# Reshaping a nanobody against a Clostridioides DUF4180 protein

Our target is a DUF4180 domain-containing protein from an unclassified Clostridioides, or possibly one domain of it: MNYDIREQKDKKYIFVDSKFSNEEEIMDIISLCMEHGTDYLMFSKNSLTDDFFNLKTGLAGITIQKFINYRIQVAAIVDDKNRINKRFSELVLELNKSNNFRLFDNFEDAKNYILNLK

Our starting binder is a nanobody of 120 residues: QVQLVETGGGLVQAGGSLRLSCAASGNISSIEIMGWFRQAPGKQRELVAAISSGLNADYADSVKGRFTISRDNTKGSVYLQMNSLKPEDTAVYYCAAKVRLSEGRFATYWGRGTQVTVSS

Folding the sequences together gives this model.
Amino acid sequence: MNYDIREQKDKKYIFVDSKFSNEEEIMDIISLCMEHGTDYLMFSKNSLTDDFFNLKTGLAGITIQKFINYRIQVAAIVDDKNRINKRFSELVLELNKSNNFRLFDNFEDAKNYILNLK
Amino acid sequence: QVQLVETGGGLVQAGGSLRLSCAASGNISSIEIMGWFRQAPGKQRELVAAISSGLNADYADSVKGRFTISRDNTKGSVYLQMNSLKPEDTAVYYCAAKVRLSEGRFATYWGRGTQVTVSS
Repeated sequence: MNYDIREQKDKKYIFVDSKFSNEEEIMDIISLCMEHGTDYLMFSKNSLTDDFFNLKTGLAGITIQKFINYRIQVAAIVDDKNRINKRFSELVLELNKSNNFRLFDNFEDAKNYILNLK
Repeated sequence: QVQLVETGGGLVQAGGSLRLSCAASGNISSIEIMGWFRQAPGKQRELVAAISSGLNADYADSVKGRFTISRDNTKGSVYLQMNSLKPEDTAVYYCAAKVRLSEGRFATYWGRGTQVTVSS
């Protein structure tokens, strides 16, 4: 799995640049948060697959619920709006009501979000 | 600070069972995630099972259906019931706890490990 540990202003987060498509790979990401001692996670523009944006696969639901269960807080970068269909955008509206899993169109906004989490 | 002590490792024949225990001491109310990792000779350390403070548990595919993680939040203890053991389960097993230190700050504490050896 491709990842970096990043830290700014005493806040550590994991930047993940690997795709994931199943529960085993989500478990690997949870493992990283445990090994490096952080709740904070950022996904690169390359990490979320088309299956994630297709709600019929269940991948988004499983992913988000597992990170909520483990109190892992996520900023995911999606720089191509065409990947977010109407059904998924309704999910995004609900996600934006909390600080559990959020989408951003660029790295700087995702980073600023993580750095301001409590 | 959190200190973790594993017990319950040993030698067992394939098909047998072991129960690992991990006792935490110190600031146990700040523990968010507990889990068991293992490391076999020449392999990278891998997460075997994790359990949240809300008792949601997750398992590596290789142990699903054979291993059960459980947690006592009051005692700060985590357990791993290991059934139907295979030679491939031979490893040092480490208890780990991810702890919230303050807002935005975390640390993970590790036990010293306990050896599990499964003979064919």

The site combines helices and loops. The target's helices present Met27, Met34 and Tyr70 beside charged Glu35 and Lys66, while its loops supply Gly37, Thr38, Asp39 and Arg71. The nanobody meets this surface with its framework and all three CDR loops. Numbering is sequential along each chain, with no antibody scheme.

Every structure and outcome here is computed from modelled complexes, and none is measured. Each step makes one mutation in the binder and compares it with the baseline, the best design so far.

## 1. Ile33 to Val

We begin in CDR1, where changing Ile33 to Val gives an interface predicted to be more stable. Isoleucine rests against target Met34 and Tyr70, and valine keeps both contacts with one carbon fewer, while binder Leu47 loses touch with target Met27. The smaller side chain may fit more comfortably, though the contacts alone don't explain the gain. Val33 joins the baseline.

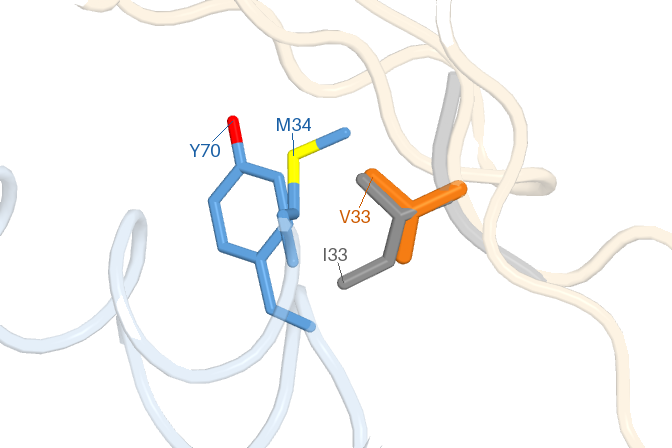
Ile33 to Val beside target Met34 and Tyr70, with the old side chain gray, the new one orange and target residues blue. In every panel, a dashed line is a polar contact in that particular model; some don't hold up in repeat predictions, and the text doesn't count them.

## 2. Phe106 to Leu

Relative to the baseline, Phe106 to Leu is predicted to bind worse. This CDR3 phenylalanine spans target Thr38, Asp39 and Tyr40. Leucine covers only the first two, and binder Lys98 also slips away from target Gly37. It seems to take the broad aromatic ring to reach the tyrosine, so we keep Phe106.

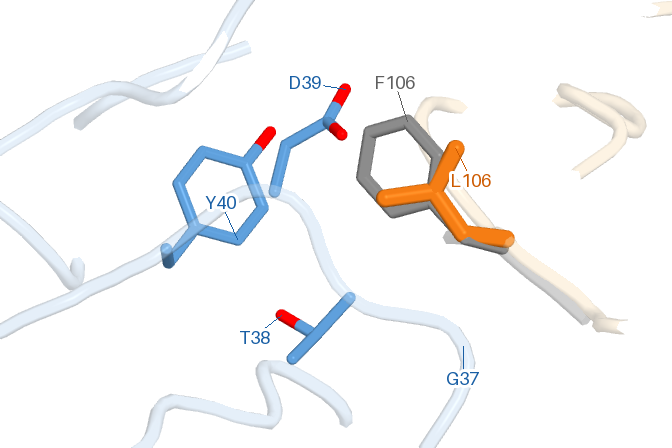
Phe106 to Leu, with target Gly37, Thr38, Asp39 and Tyr40.

## 3. Ala57 to Gly

With Ala57 changed to Gly, predicted binding suffers. This CDR2 alanine only grazes target Tyr70, and glycine makes no lasting contact. Other contacts come and go, notably next door, where binder Asn56 loses both its contact with target Asn69 and its backbone hydrogen bond to Tyr70. Glycine's flexibility may loosen this stretch of the loop. Alanine stays.

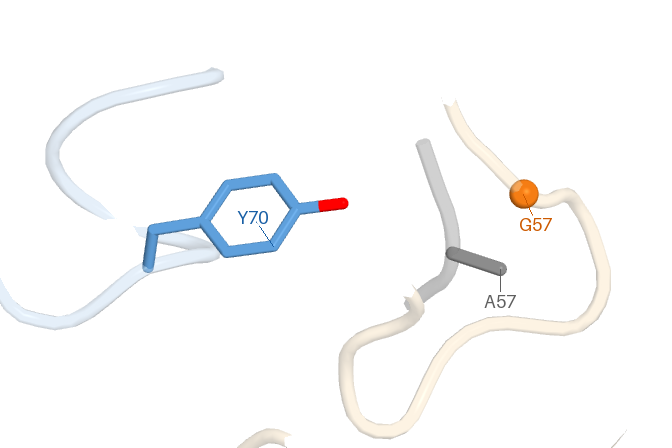
Ala57 to Gly, with target Tyr70.

## 4. Gly35 to Asn

After Gly35 to Asn, expected binding drops sharply. The glycine, in CDR1, lies just within reach of target Met34. With asparagine there, the complex cannot be modelled reliably, so we have no new contacts to read. Perhaps a polar side chain finds neither room nor a partner beside the methionine. We leave it behind.

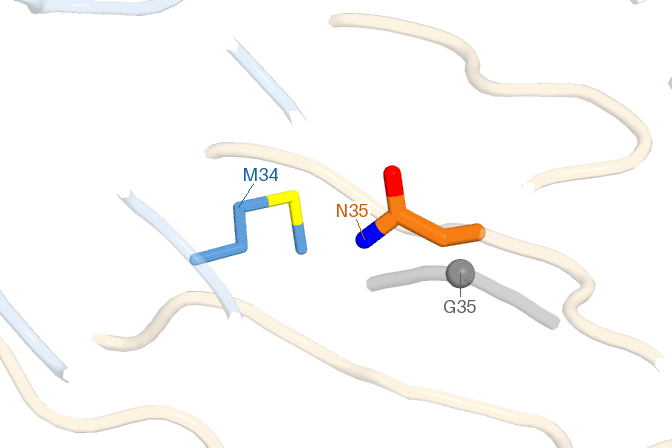
Gly35 to Asn, with target Met34.

## 5. Gly35 to Leu

The Gly35 to Leu variant is expected to bind much worse. Leucine does reach target Met34 and Tyr70, but the nanobody now sits differently. Despite some new contacts elsewhere, binder Val33 loses target Met34, and binder Arg45 loses its salt bridge to target Glu35. With polar and nonpolar replacements both costly, space is the likely problem, and Gly35 remains.

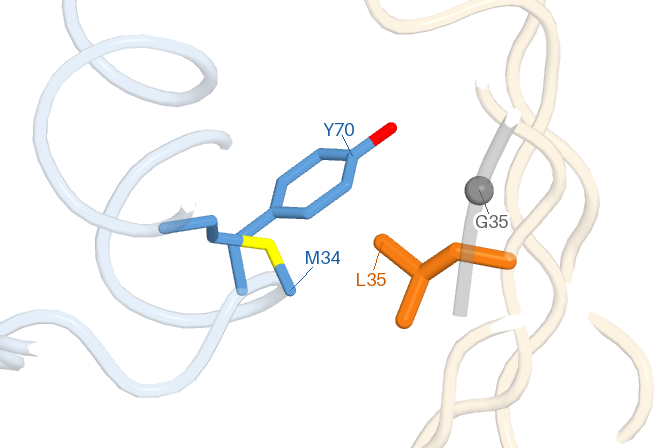
Gly35 to Leu, with target Met34 and Tyr70.

## 6. Glu103 to Asp

For Glu103 to Asp, the prediction is a loss in affinity. The CDR3 glutamate lies against Lys118 at the target's C-terminus. Aspartate has the same charge but is one carbon shorter, and it makes no consistent contact with the target. Keeping the charge is apparently not enough, and the baseline is unchanged.

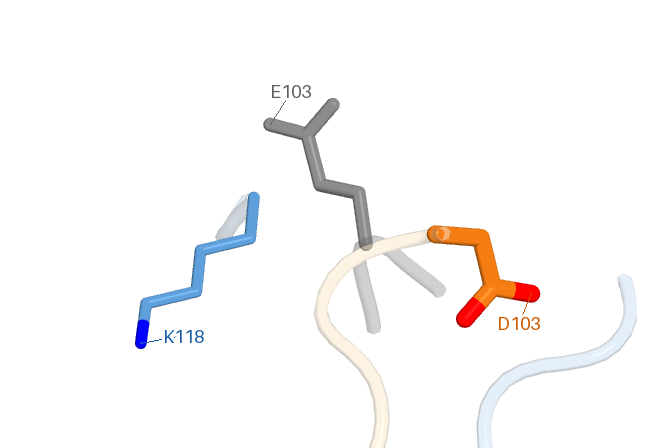
Glu103 to Asp, with target Lys118.

## 7. Thr108 to Tyr

The modelled interface after Thr108 to Tyr is less stable. Threonine, in CDR3, nestles against target Met34 and hydrogen-bonds to its backbone. Tyrosine gives up that bond but extends to target Gly37 and Thr38, bonding to the Thr38 backbone and to Asp39.

Around it, binder Lys98 trades target Gly37 for hydrogen bonds to the backbone of Tyr70 and Arg71, and binder Ser52 moves from target Tyr70 to Asn69. The new contacts apparently don't repay the loss of the original fit, so threonine stays.

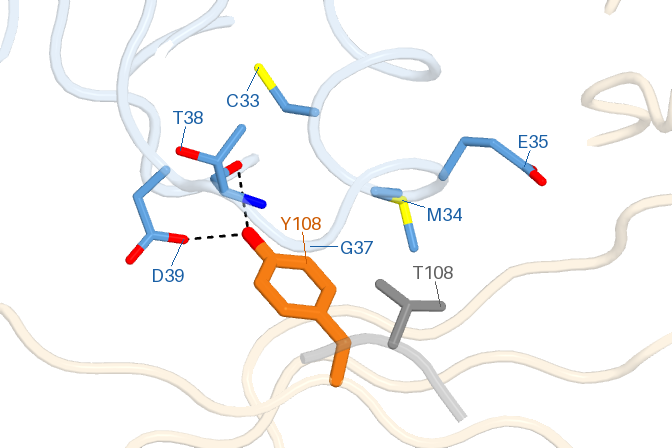
Thr108 to Tyr, with target Met34, Gly37, Thr38 and Asp39 among the residues shown.

## 8. Asn56 to Leu

Against the baseline, Asn56 to Leu is predicted to bind far worse. This CDR2 asparagine touches target Asn69, and its backbone hydrogen-bonds to target Tyr70. Leucine keeps the contact but loses the bond. Since that bond comes from the main chain, asparagine may be helping the loop hold the right shape. We keep it.

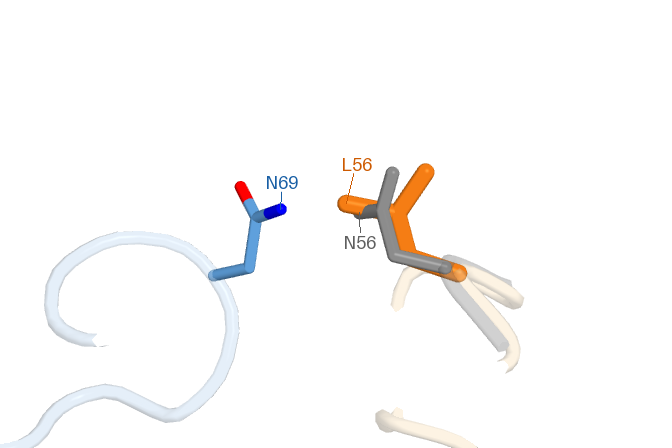
Asn56 to Leu, with target Asn69.

## 9. Glu103 to Leu

As for Glu103 to Leu, computed binding is essentially unaffected. Leucine only brushes target Lys118, while binder Lys98 picks up a contact with target Met34. So a negative charge seems unnecessary here, and the weakened lysine contact doesn't explain why leucine is tolerated when aspartate is not. With nothing gained, Glu103 stays.

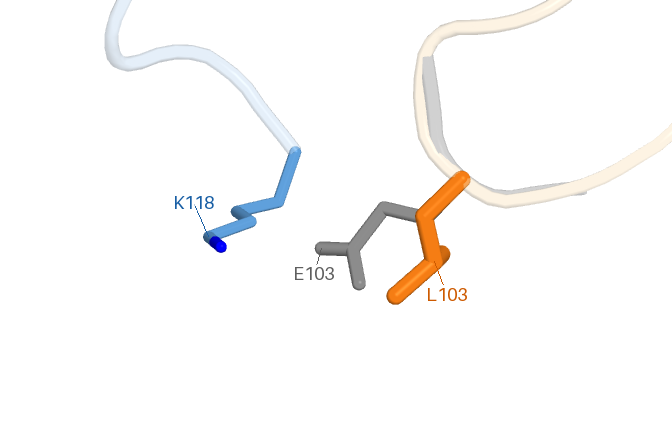
Glu103 to Leu, with target Lys118.

## 10. Asp58 to Lys

Predicted binding after Asp58 to Lys is greatly reduced. This CDR2 aspartate touches target Met27, Lys66 and Tyr70. It forms a salt bridge with Lys66 and hydrogen-bonds to Tyr70 through side chain and backbone, though it also lies near the target's negative Glu23. The lysine variant yields no trustworthy binding arrangement. Placing a positive charge beside target Lys66 is a plausible cause, and the mutation is dropped.

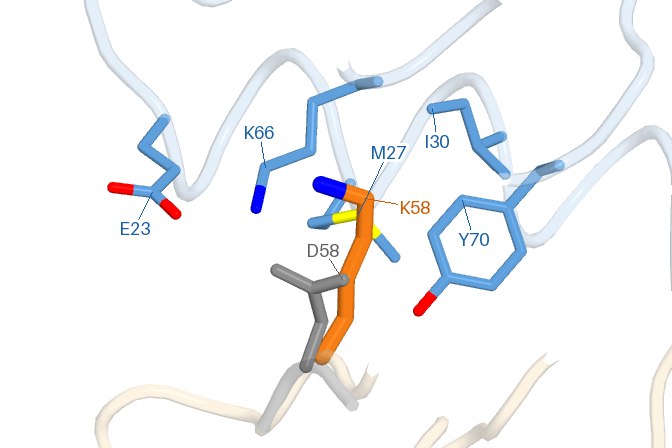
Asp58 to Lys, laid onto the earlier design's pose, with target Glu23, Met27, Ile30, Lys66 and Tyr70.

## 11. Glu32 to Val

The Glu32 to Val variant is expected to bind much more weakly. In the baseline, this CDR1 glutamate sits near target Asp39, a like charge. Valine removes that pairing and just skims target Arg71. Binder Lys98 shifts from target Gly37 and Thr38 toward the backbone of Tyr70 and Arg71, and binder Ser52 loses Tyr70.

In the starting model, Glu32 forms a salt bridge with target Arg71, so attraction to the arginine may outweigh repulsion from the aspartate. We keep the glutamate.

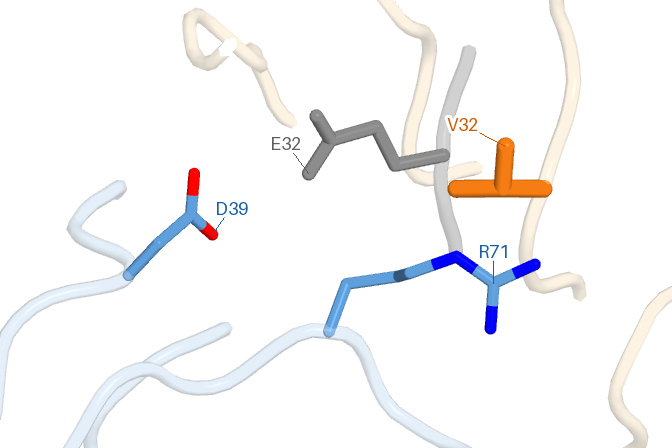
Glu32 to Val, with target Asp39 and Arg71.

## 12. Asn56 to Thr

Asn56 to Thr brings a large loss in predicted affinity. Threonine makes only glancing contact with target Asn69 and Tyr70, and the backbone hydrogen bond to Tyr70 disappears, as it does with leucine. Being polar is therefore not sufficient. Both results fit the idea that asparagine supports a particular loop shape, and it stays.

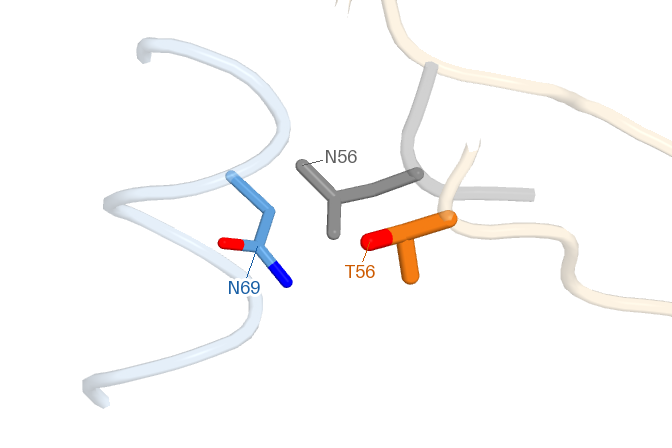
Asn56 to Thr, with target Asn69.

## 13. Ser52 to Leu

With Ser52 changed to Leu, the interface is plausibly less stable in the model. The CDR2 serine sits against target Tyr70, and leucine adds target Asn69. Although a few other contacts appear, binder Ala50 loses its backbone hydrogen bond to Tyr70, and binder Val33 loses target Met34. The extra bulk may push these neighbours out of place, so we retain serine.

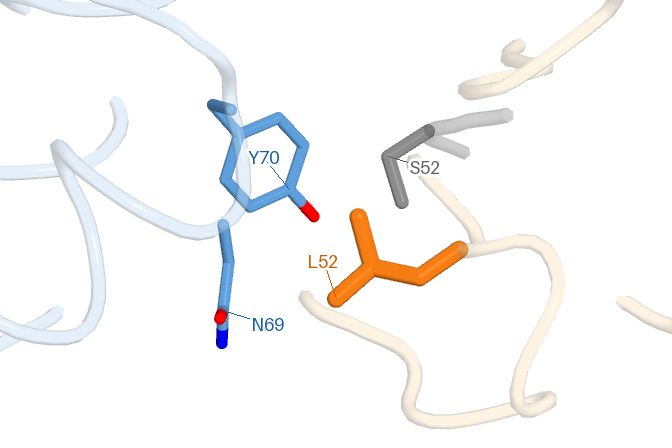
Ser52 to Leu, with target Asn69 and Tyr70.

## 14. Thr108 to Asp

Compared with the baseline, Thr108 to Asp is predicted to bind far worse. Threonine hydrogen-bonds to the backbone of target Met34, whereas the aspartate variant has no dependable modelled fit. Aspartate cannot normally donate a hydrogen bond from its side chain, and it would bring negative charge near target Glu35. Taken with tyrosine, this suggests that a small, neutral donor suits the position. Thr108 remains.

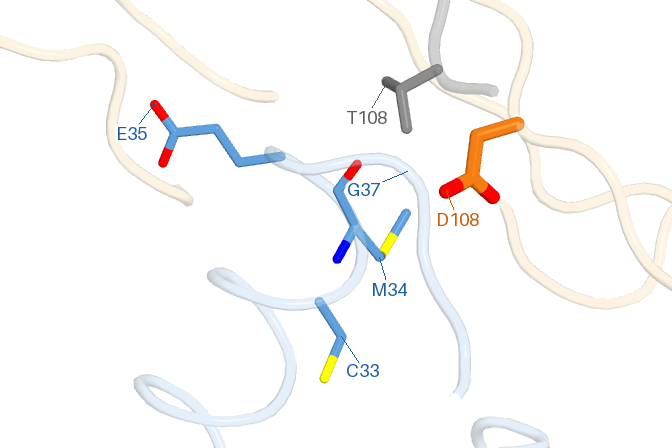
Thr108 to Asp, with target Cys33, Met34, Glu35 and Gly37.

## 15. Ser53 to Gly

When Ser53 becomes Gly, predicted binding is about the same. This CDR2 serine has only marginal contact with target Arg71, and glycine has none that persists. No other contacts change, so the side chain seems to contribute little. The baseline keeps its serine.

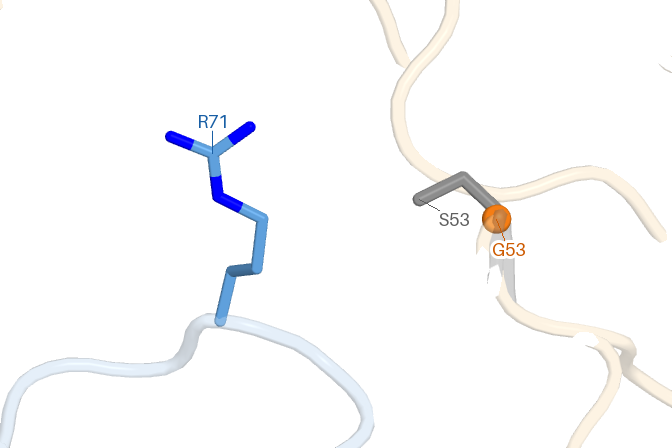
Ser53 to Gly, with target Arg71.

## 16. Asp58 to Leu

Binding after Asp58 to Leu is predicted to improve. Leucine gives up the salt bridge with target Lys66 and the hydrogen bonds to Tyr70, but still lies against both residues and Met27, and it newly reaches target Ile30. The like-charge pairing with target Glu23 disappears, and binder Leu47 regains target Met27.

We can infer that this pocket is largely hydrophobic. Aspartate may pay more to shed its water than its polar bonds return, and lysine would face a similar cost along with repulsion from Lys66. Leu58 joins Val33 in the baseline.

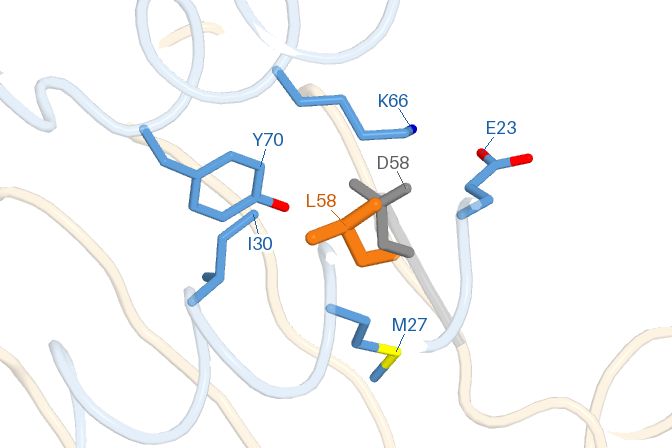
Asp58 to Leu, with target Glu23, Met27, Ile30, Lys66 and Tyr70.

## 17. Gly104 to Phe

The Gly104 to Phe variant is computed to bind much worse. This CDR3 glycine lies lightly against target Asp10, Lys11, Tyr40 and Lys118. Phenylalanine presses against the two lysines, and binder Phe106 gains target Gly37, but binder Glu32 loses its contact with target Arg71. The ring may be too bulky, or the loop may need glycine's backbone freedom. Gly104 stays.

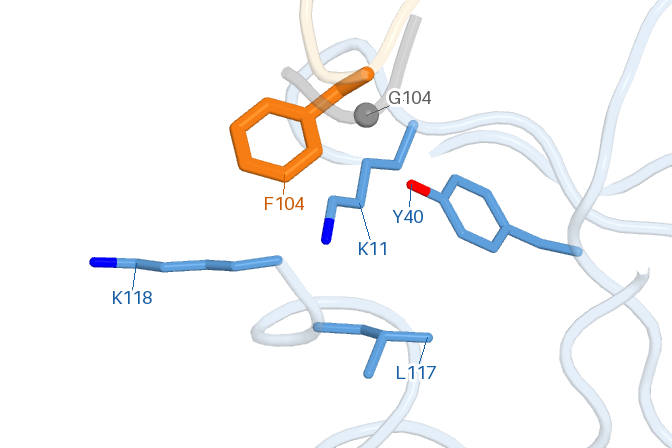
Gly104 to Phe, with target Lys11, Tyr40, Leu117 and Lys118.

## What this target wants from a binder

The best design carries Ile33 to Val and Asp58 to Leu. It is predicted to bind better than the starting nanobody, with a confidently modelled interface.

Its sequence is: QVQLVETGGGLVQAGGSLRLSCAASGNISSIEVMGWFRQAPGKQRELVAAISSGLNALYADSVKGRFTISRDNTKGSVYLQMNSLKPEDTAVYYCAAKVRLSEGRFATYWGRGTQVTVSS

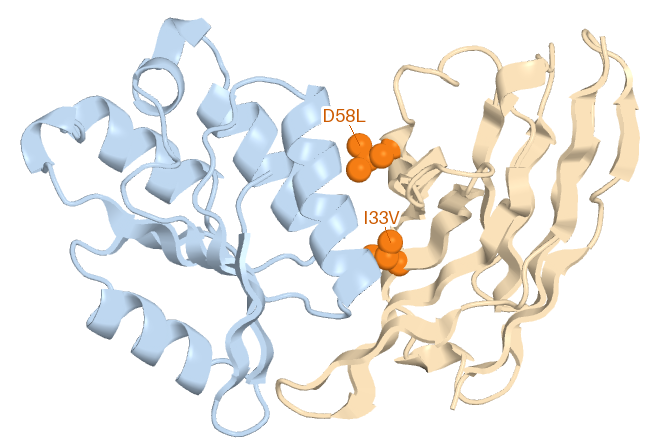
The whole final complex, with the target pale blue, the binder pale orange and the side chains that differ from the start as orange spheres.

The predictions favor a close nonpolar fit over target Met27, Ile30, Met34 and Tyr70. On the binder, that means leucine at 58 and compact valine at 33, alongside framework Phe37 and Leu47. They also favor an aromatic ring at binder position 106, reaching target Tyr40.

Among the binder's polar residues, they favor Asn56 with its backbone bond to target Tyr70, Thr108 bonded to the backbone of target Met34, and Glu32 facing target Arg71. The final model also has salt bridges from binder Arg45 to target Glu35 and from binder Lys98 to target Asp39, though neither binder position is varied here.

The predictions argue against added bulk at binder Gly35, Ser52, Gly104 and Thr108, against glycine at 57, and against lysine at 58 or aspartate at 103 and 108. Above all, they favor side chains that fit while leaving their neighbours' contacts intact.